# Changing a nanobody's interface with a Clostridium head-tail connector protein

Target, the head-tail connector protein from Clostridium: MELKDIKEYLRLDPEDIDEDIAVSSFLSAAKSYIFTATGINTELYESLNNEAKELYNLAIKLLVSEWYSNRCVNAVHAAKLSFSLDAILTALETEYWRIKNESRNT

Starting nanobody: QVQLVESGGGLVQAEGSLRLSCLVSGDISGLIAAGWYRQAPGKQREFVARIFKSGNTEYADSVRGRFTISKDNSKKTLYLQMGSLQPEDTAVYYCRLLLLLDYWGQGTQVTVSS

Folding the sequences together gives this model.
Amino acid sequence: MELKDIKEYLRLDPEDIDEDIAVSSFLSAAKSYIFTATGINTELYESLNNEAKELYNLAIKLLVSEWYSNRCVNAVHAAKLSFSLDAILTALETEYWRIKNESRNT
Amino acid sequence: QVQLVESGGGLVQAEGSLRLSCLVSGDISGLIAAGWYRQAPGKQREFVARIFKSGNTEYADSVRGRFTISKDNSKKTLYLQMGSLQPEDTAVYYCRLLLLLDYWGQGTQVTVSS
Repeated sequence: MELKDIKEYLRLDPEDIDEDIAVSSFLSAAKSYIFTATGINTELYESLNNEAKELYNLAIKLLVSEWYSNRCVNAVHAAKLSFSLDAILTALETEYWRIKNESRNT
Repeated sequence: QVQLVESGGGLVQAEGSLRLSCLVSGDISGLIAAGWYRQAPGKQREFVARIFKSGNTEYADSVRGRFTISKDNSKKTLYLQMGSLQPEDTAVYYCRLLLLLDYWGQGTQVTVSS
């Protein structure tokens, strides 16, 4: 997941580099969040299958979009986004434990 | 808003035990993960233990077998049971909750004397 991909998802001007520091900070925070929630860090990401990589990338997009667009989200909006994010993070954690158990057995 | 208050820190002799508590105020429906971190003077904050949404737990190698993380949803409290404490465990301990936002407590000091 590259900075340009996040900027495209947020519909940001690719030539406006003033946003790059803020978006890069949110991208780093999203990676840390996903690692805490699922066990998947940047290193383990490279060993994910394509479907799991797409779920990881979608979780990044959802987190960055939420933090970038809204400093405070009302309860209804936050509950909806939290549900979708919840399902994605659950699937990613399941994949983490599958990989970890394979490592123990090899 | 969600607020975290750690307690249970203090001074303890080596091989002693402590139980840290993290009381959560606010709505924790939608909790994704919870954990404990620590920071010794002059060092970076490091991972200690976490509970995943599944209920599975994970520990840093340095504390595995000595520390136990747990939570009580009805009391809105996260716990860290610390046993066989060593001077190297001396640090400020922080609880962390992941909901939609990432929440940290203010920290509680644990000091282990030799």

All structures and shifts in binding were computed, not measured.

## K53N

With K53N, the predicted interface was far worse than that of the starting nanobody, the first working design. Binder Lys53 (numbered sequentially along the chain) sat in CDR2 and formed a salt bridge with target Asp86. Asparagine is shorter and uncharged, so it probably could not replace that pairing, though the variant could not be placed reliably on the target.

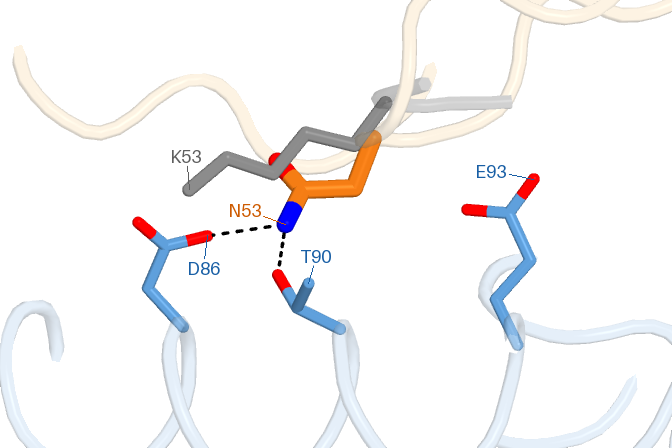
K53N near target Asp86, Thr90 and Glu93, with the old side chain gray, the new one orange and target residues blue. Dashes in these pictures mark polar contacts in a single prediction; the description keeps to bonds found in a majority of the models.

## F52I, L99I and L101F

When F52I, L99I and L101F were introduced, the modelled complex was much weaker. Phe52 in CDR2 had rested against target Ala37, Thr38, Gly39, Glu93 and Trp97. In CDR3, the backbone of Leu99 had hydrogen-bonded to target Tyr33, while Leu101 only grazed target Trp67. No dependable structure emerged, and the loss could not be assigned to one change.

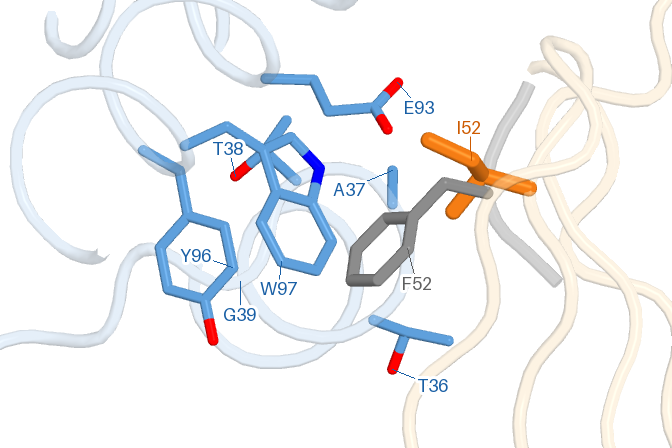
F52I, overlaid on the working design's pose, near target Ala37, Glu93 and Trp97.

## K53A

Against the working design, K53A was predicted to leave a far poorer binder, with no settled position on the target. Alanine, like asparagine, removed the positive charge facing target Asp86. Two different neutral replacements faring so badly suggested that the salt bridge mattered.

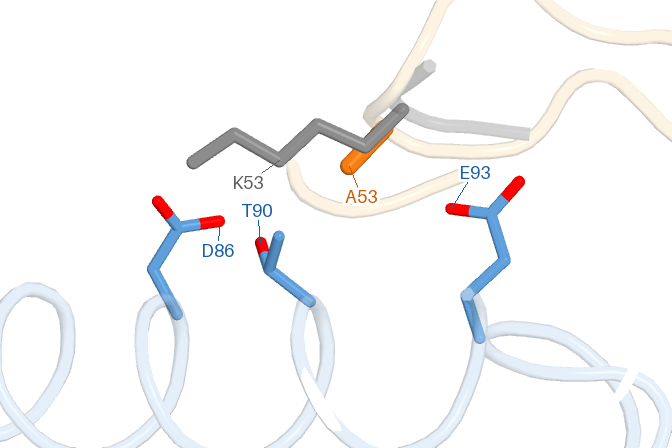
K53A beside target Asp86, Thr90 and Glu93.

## K53A, L98A and L101G

Modelled with the target, the design combining K53A, L98A and L101G seemed a much weaker binder, and its placement was uncertain. It shortened two CDR3 leucines, including Leu98, which had lain against target Tyr33, Thr36 and Ala37. Because K53A alone had caused a large loss, the cost of trimming the leucines remained unknown.

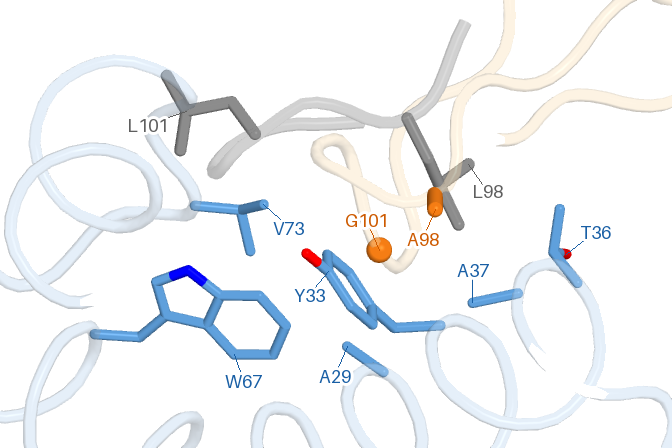
L98A and L101G with target Tyr33, Thr36, Ala37 and Trp67.

## F52S, N56A and L99F

Together, F52S, N56A and L99F weakened predicted binding. Binder Ser52 traded the ring's broad packing for a hydrogen bond to target Glu93. Ala56 in CDR2 still touched target Trp97, and Phe99 kept the backbone bond to target Tyr33. Elsewhere the binder gained contacts with target Phe35, Thr36 and Ala37, but its Ser54 lost a hydrogen bond to Glu93. The gains apparently did not cover the losses.

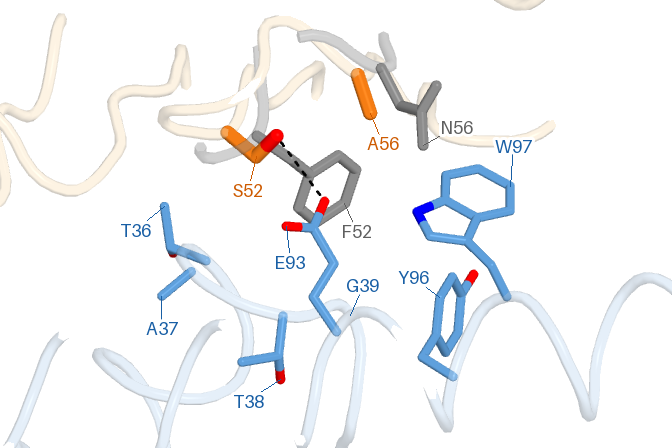
F52S and N56A near target Ala37, Glu93 and Trp97.

## L98W

L98W was likely a large setback for predicted binding. Binder Leu98 had fitted against target Tyr33, Thr36 and Ala37, along a helix. That surface may have had no room for tryptophan's double ring, but there was no trustworthy model of the complex to confirm crowding.

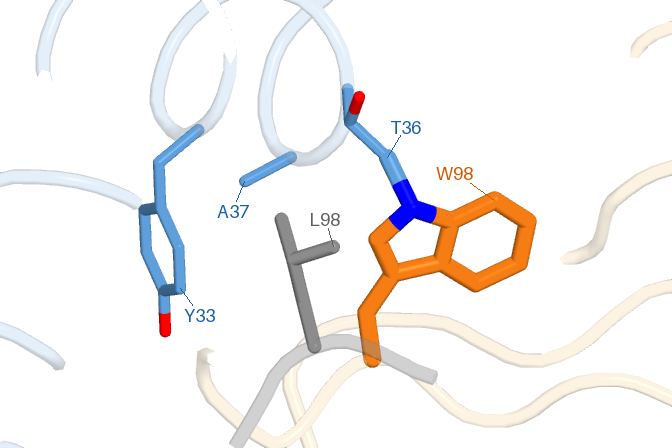
L98W beside target Tyr33, Thr36 and Ala37.

## F52S

F52S alone gave a far worse computed interface than the working design's, and no clear binding arrangement. A small polar serine presumably could not cover the target patch around Ala37 and Trp97 as phenylalanine had. The loss had been milder alongside N56A and L99F, a reminder that a change's effect can depend on its company.

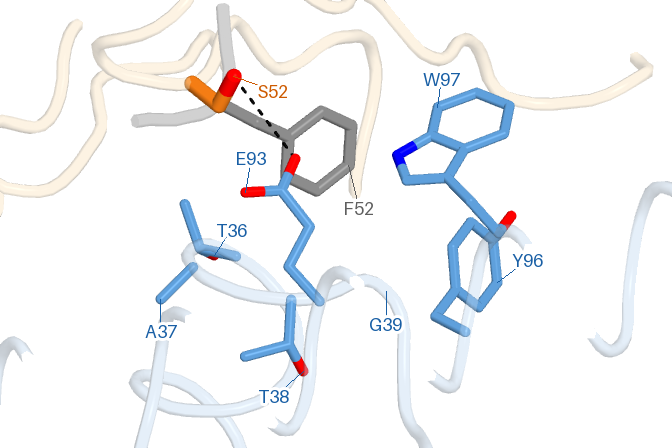
F52S facing target Ala37, Thr38, Gly39, Glu93 and Trp97.

## I32R

When I32R was introduced, the predicted complex was tighter. Ile32 in CDR1 had touched target Ala37. Arginine instead lay along target Leu81 and Leu89, formed a salt bridge with Asp86 and hydrogen-bonded to Thr90. Its hydrocarbon stem and charged tip seemed to suit a surface with leucines beside an acid. Although binder Leu100 lost contact with target Ala78, this became the working design.

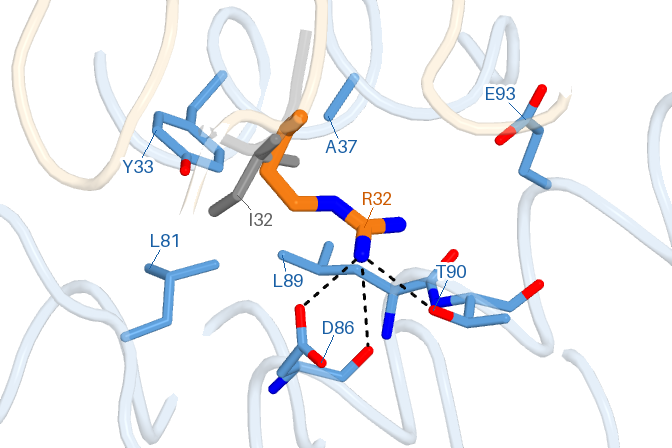
I32R among target Ala37, Leu81, Asp86, Leu89 and Thr90.

## R32T, N56F and E58D

R32T, N56F and E58D were predicted to make a poorer binder than the working design. Thr32 gave up arginine's polar bonds and only brushed target Tyr33 and Leu89. In CDR2, Phe56 stayed against target Trp97, while Asp58 kept the bonds to target Tyr96 and Lys100 but lost glutamate's packing on Tyr96 and Trp97. Either shortened side chain could have outweighed new contacts with target Phe35 and Thr36.

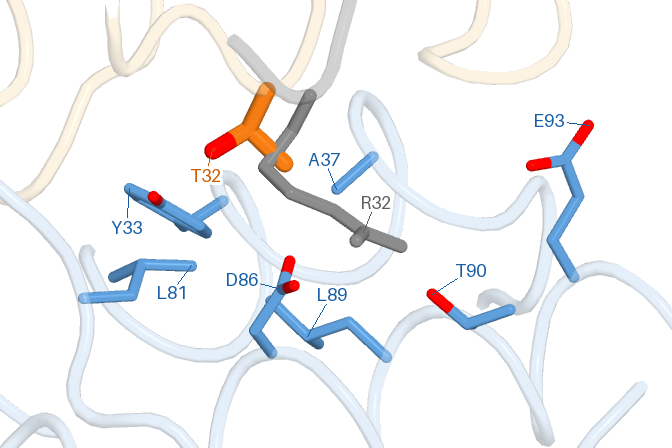
R32T near target Tyr33, Asp86, Leu89 and Thr90.

## N56W

In the model, the N56W design appeared to bind more weakly. Binder Trp56 leaned on target Trp97, as asparagine had, and binder Arg32 gained a salt bridge to target Glu93. The larger aromatic side chain found no new partner, but the contacts did not explain the decline.

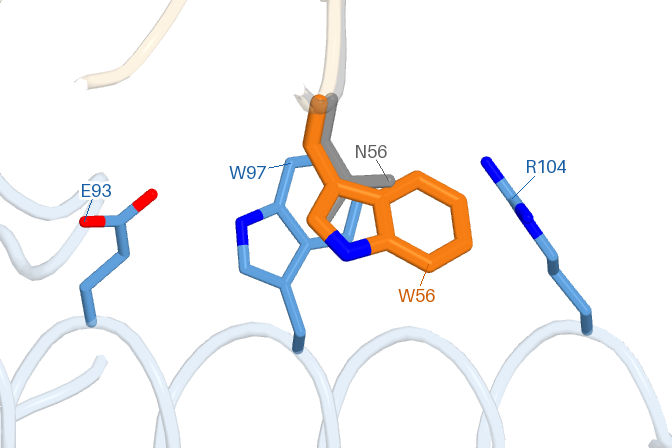
N56W with target Glu93, Trp97 and Arg104.

## L100V

L100V had essentially no effect on predicted binding. Leu100 in CDR3 had touched Ala79 and Leu81 in a target loop, and valine kept both while adding Lys80. A smaller hydrophobic side chain thus seemed tolerated, but it offered no advantage, and the working design retained leucine.

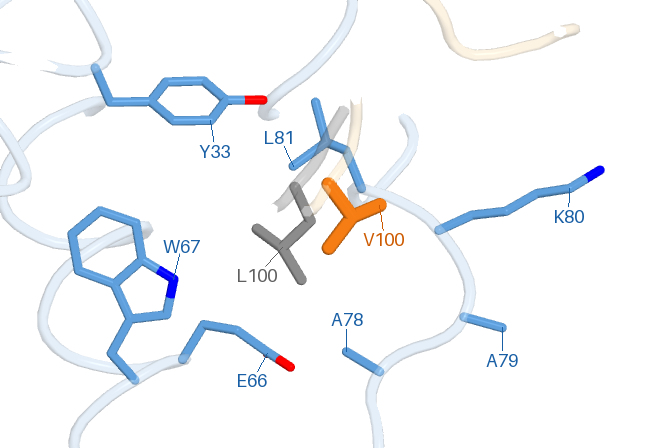
L100V beside target Ala79, Lys80 and Leu81.

## S54G, N56P and L98V

The combination of S54G, N56P and L98V was predicted to be a severe setback, and it yielded no reliable pose. Ser54 in CDR2 had hydrogen-bonded to target Glu93 through both backbone and side chain. Glycine removed the hydroxyl, proline could have distorted the loop near target Trp97, and valine offered less reach toward target Tyr33, Thr36 and Ala37. Any of these might have contributed.

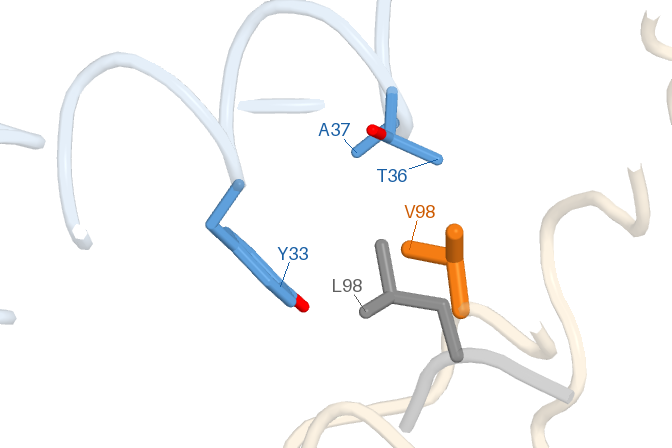
L98V near target Tyr33, Thr36 and Ala37.

## S54H

The interface predicted for S54H was much worse than that of the working design. Histidine pressed against target Glu93 but made neither the backbone nor the side-chain hydrogen bond of serine. Binder Arg32 gained a salt bridge to that glutamate, which apparently could not compensate. The ring was perhaps too bulky for this close polar fit.

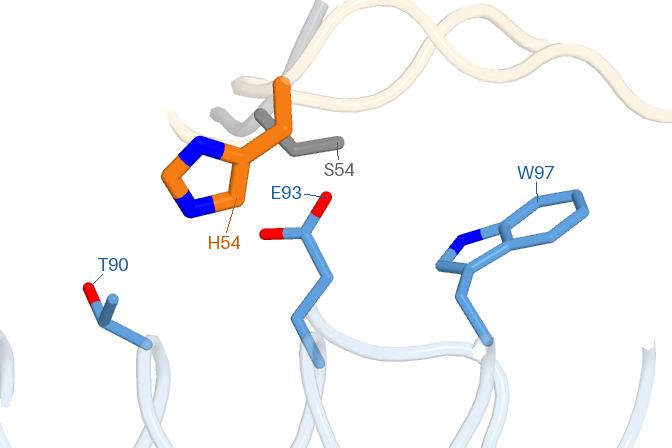
S54H with target Thr90, Glu93 and Trp97.

## S54N

With S54N in place, the computed complex was weaker. Asparagine preserved the hydrogen bonds to target Glu93 and added packing against it, while binder Arg32 again bridged to that residue. Keeping the bonds may explain why it fared less badly than histidine, although the contacts did not show why serine was preferred.

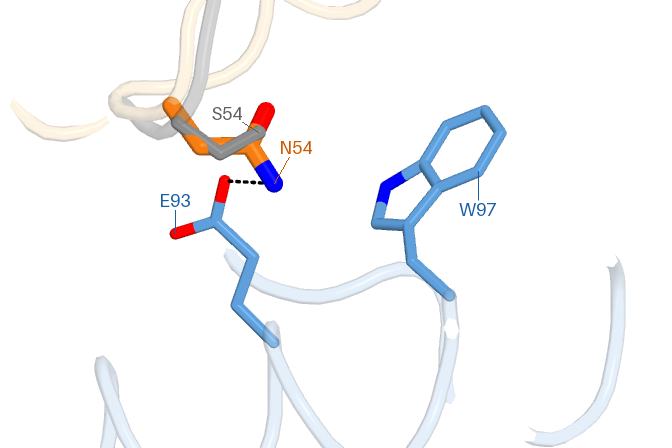
S54N beside target Glu93 and Trp97.

## G30S, L100M and L101Y

G30S, L100M and L101Y were predicted to make a better binder, and all three entered the working design. In CDR1, Gly30 had scarcely reached target Leu81, whereas Ser30 packed against Lys80 and Leu81 and hydrogen-bonded to the latter's backbone. Long, flexible Met100 kept leucine's contacts and extended to target Leu63, Glu66, Trp67 and Leu85.

Binder Leu101 had lacked a steady partner, but tyrosine met target Trp67 and His77 and hydrogen-bonded to Asn70. Binder Arg50 also gained packing on target Thr36. Every change added contacts, so none could take sole credit.

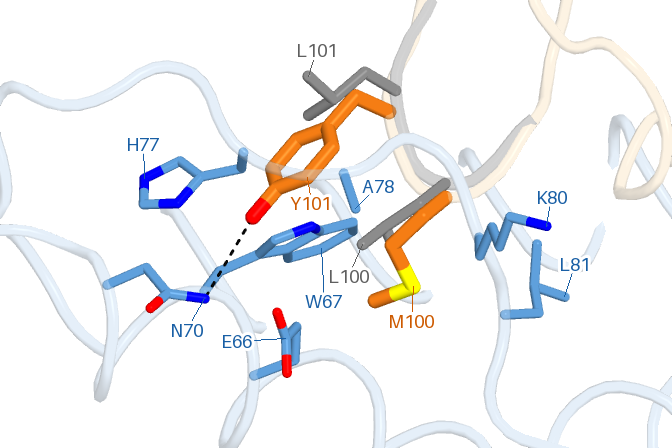
L100M and L101Y among target Glu66, Trp67, Asn70, His77 and Leu81.

## R32T

R32T on its own weakened modelled binding. Threonine hydrogen-bonded to target Tyr33 and touched Leu81, but lost arginine's links to Asp86, Leu89 and Thr90. Binder Ser30 also lost its hydrogen bond to target Leu81, and binder Arg50 its packing on target Thr36. Isolating the change strengthened the inference that position 32 benefited from length and positive charge.

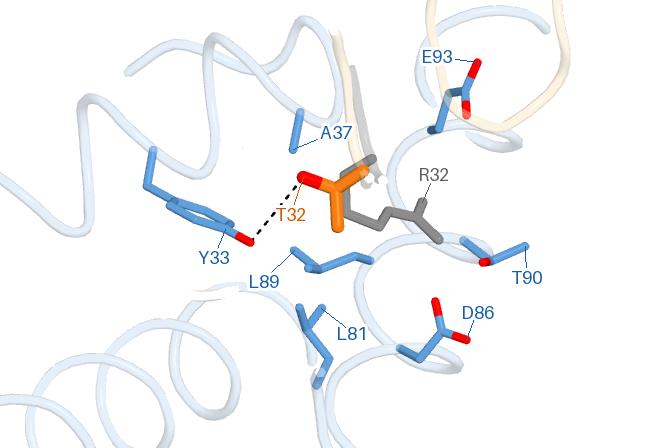
R32T with target Tyr33, Leu81, Asp86, Leu89 and Thr90.

## F52S, E58W and L99I

F52S, E58W and L99I together were likely a major setback for computed binding. Binder Ser52 again exchanged aromatic packing for a hydrogen bond to target Glu93. Trp58 lost glutamate's salt bridge to target Lys100 but spread over Thr38, Gly39, Tyr96 and Trp97, while binder Ile99 kept the backbone bond to target Tyr33. Its earlier result made F52S a plausible cause, though this design could not separate the three.

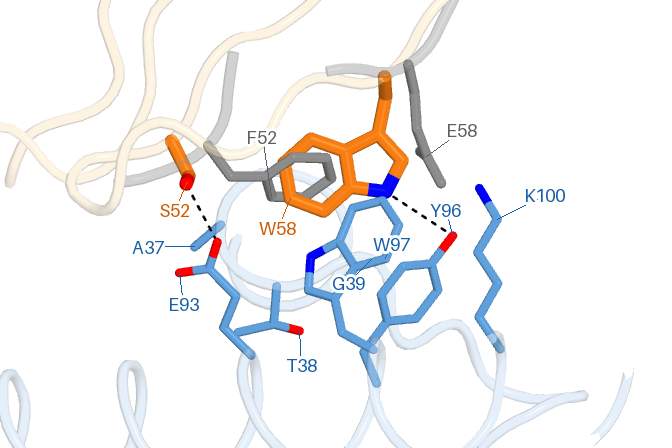
E58W and F52S near target Gly39, Glu93, Tyr96 and Trp97.

## E58W

For E58W alone, the predicted interface was better than that of the working design, and the change was kept. Tryptophan retained the hydrogen bond to target Tyr96 and the packing on Tyr96 and Trp97, and added Phe35 and Gly39. Covering this aromatic patch apparently outweighed losing both the salt bridge to target Lys100 and binder Arg96's contacts with target Thr36. The preceding loss therefore probably depended on the accompanying changes.

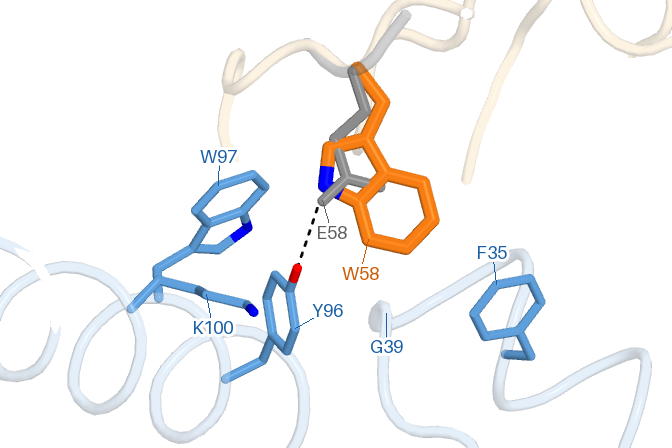
E58W among target Phe35, Gly39, Tyr96, Trp97 and Lys100.

## The resulting design

The best design overall carried G30S, I32R, E58W, L100M and L101Y. Its interface was modelled with confidence, and it was predicted to bind far better than the starting nanobody.

Final sequence: QVQLVESGGGLVQAEGSLRLSCLVSGDISSLRAAGWYRQAPGKQREFVARIFKSGNTWYADSVRGRFTISKDNSKKTLYLQMGSLQPEDTAVYYCRLLLMYDYWGQGTQVTVSS

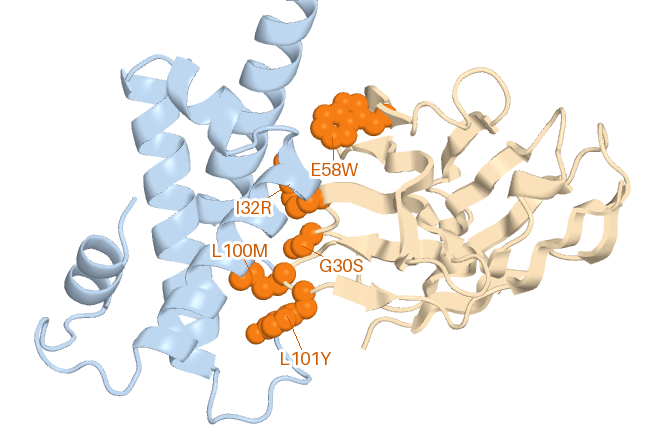
The whole final complex, with the target pale blue, the binder pale orange and side chains that differ from the start as orange spheres.

## What this target wants from a binder

The predictions favored long, positive side chains at binder positions 32 and 53, facing target Asp86, and a small serine at 54, hydrogen-bonding to target Glu93. They favored aromatic rings at binder positions 52 and 58, with phenylalanine and tryptophan covering the target surface around Gly39 and Trp97.

In CDR3, the preferred designs kept Leu98 against the target helix and the Leu99 backbone bond to target Tyr33. Binder Ser30, Met100 and Tyr101 were favored as a group, supplying a hydrogen bond to target Leu81, flexible hydrophobic reach and aromatic contact with target Trp67.

The predictions argued against neutralizing binder Lys53, shrinking Arg32 or Phe52, enlarging Ser54, or placing tryptophan at 56 or 98. Added bulk tended to be favored where it reached new target surface and left these central contacts intact.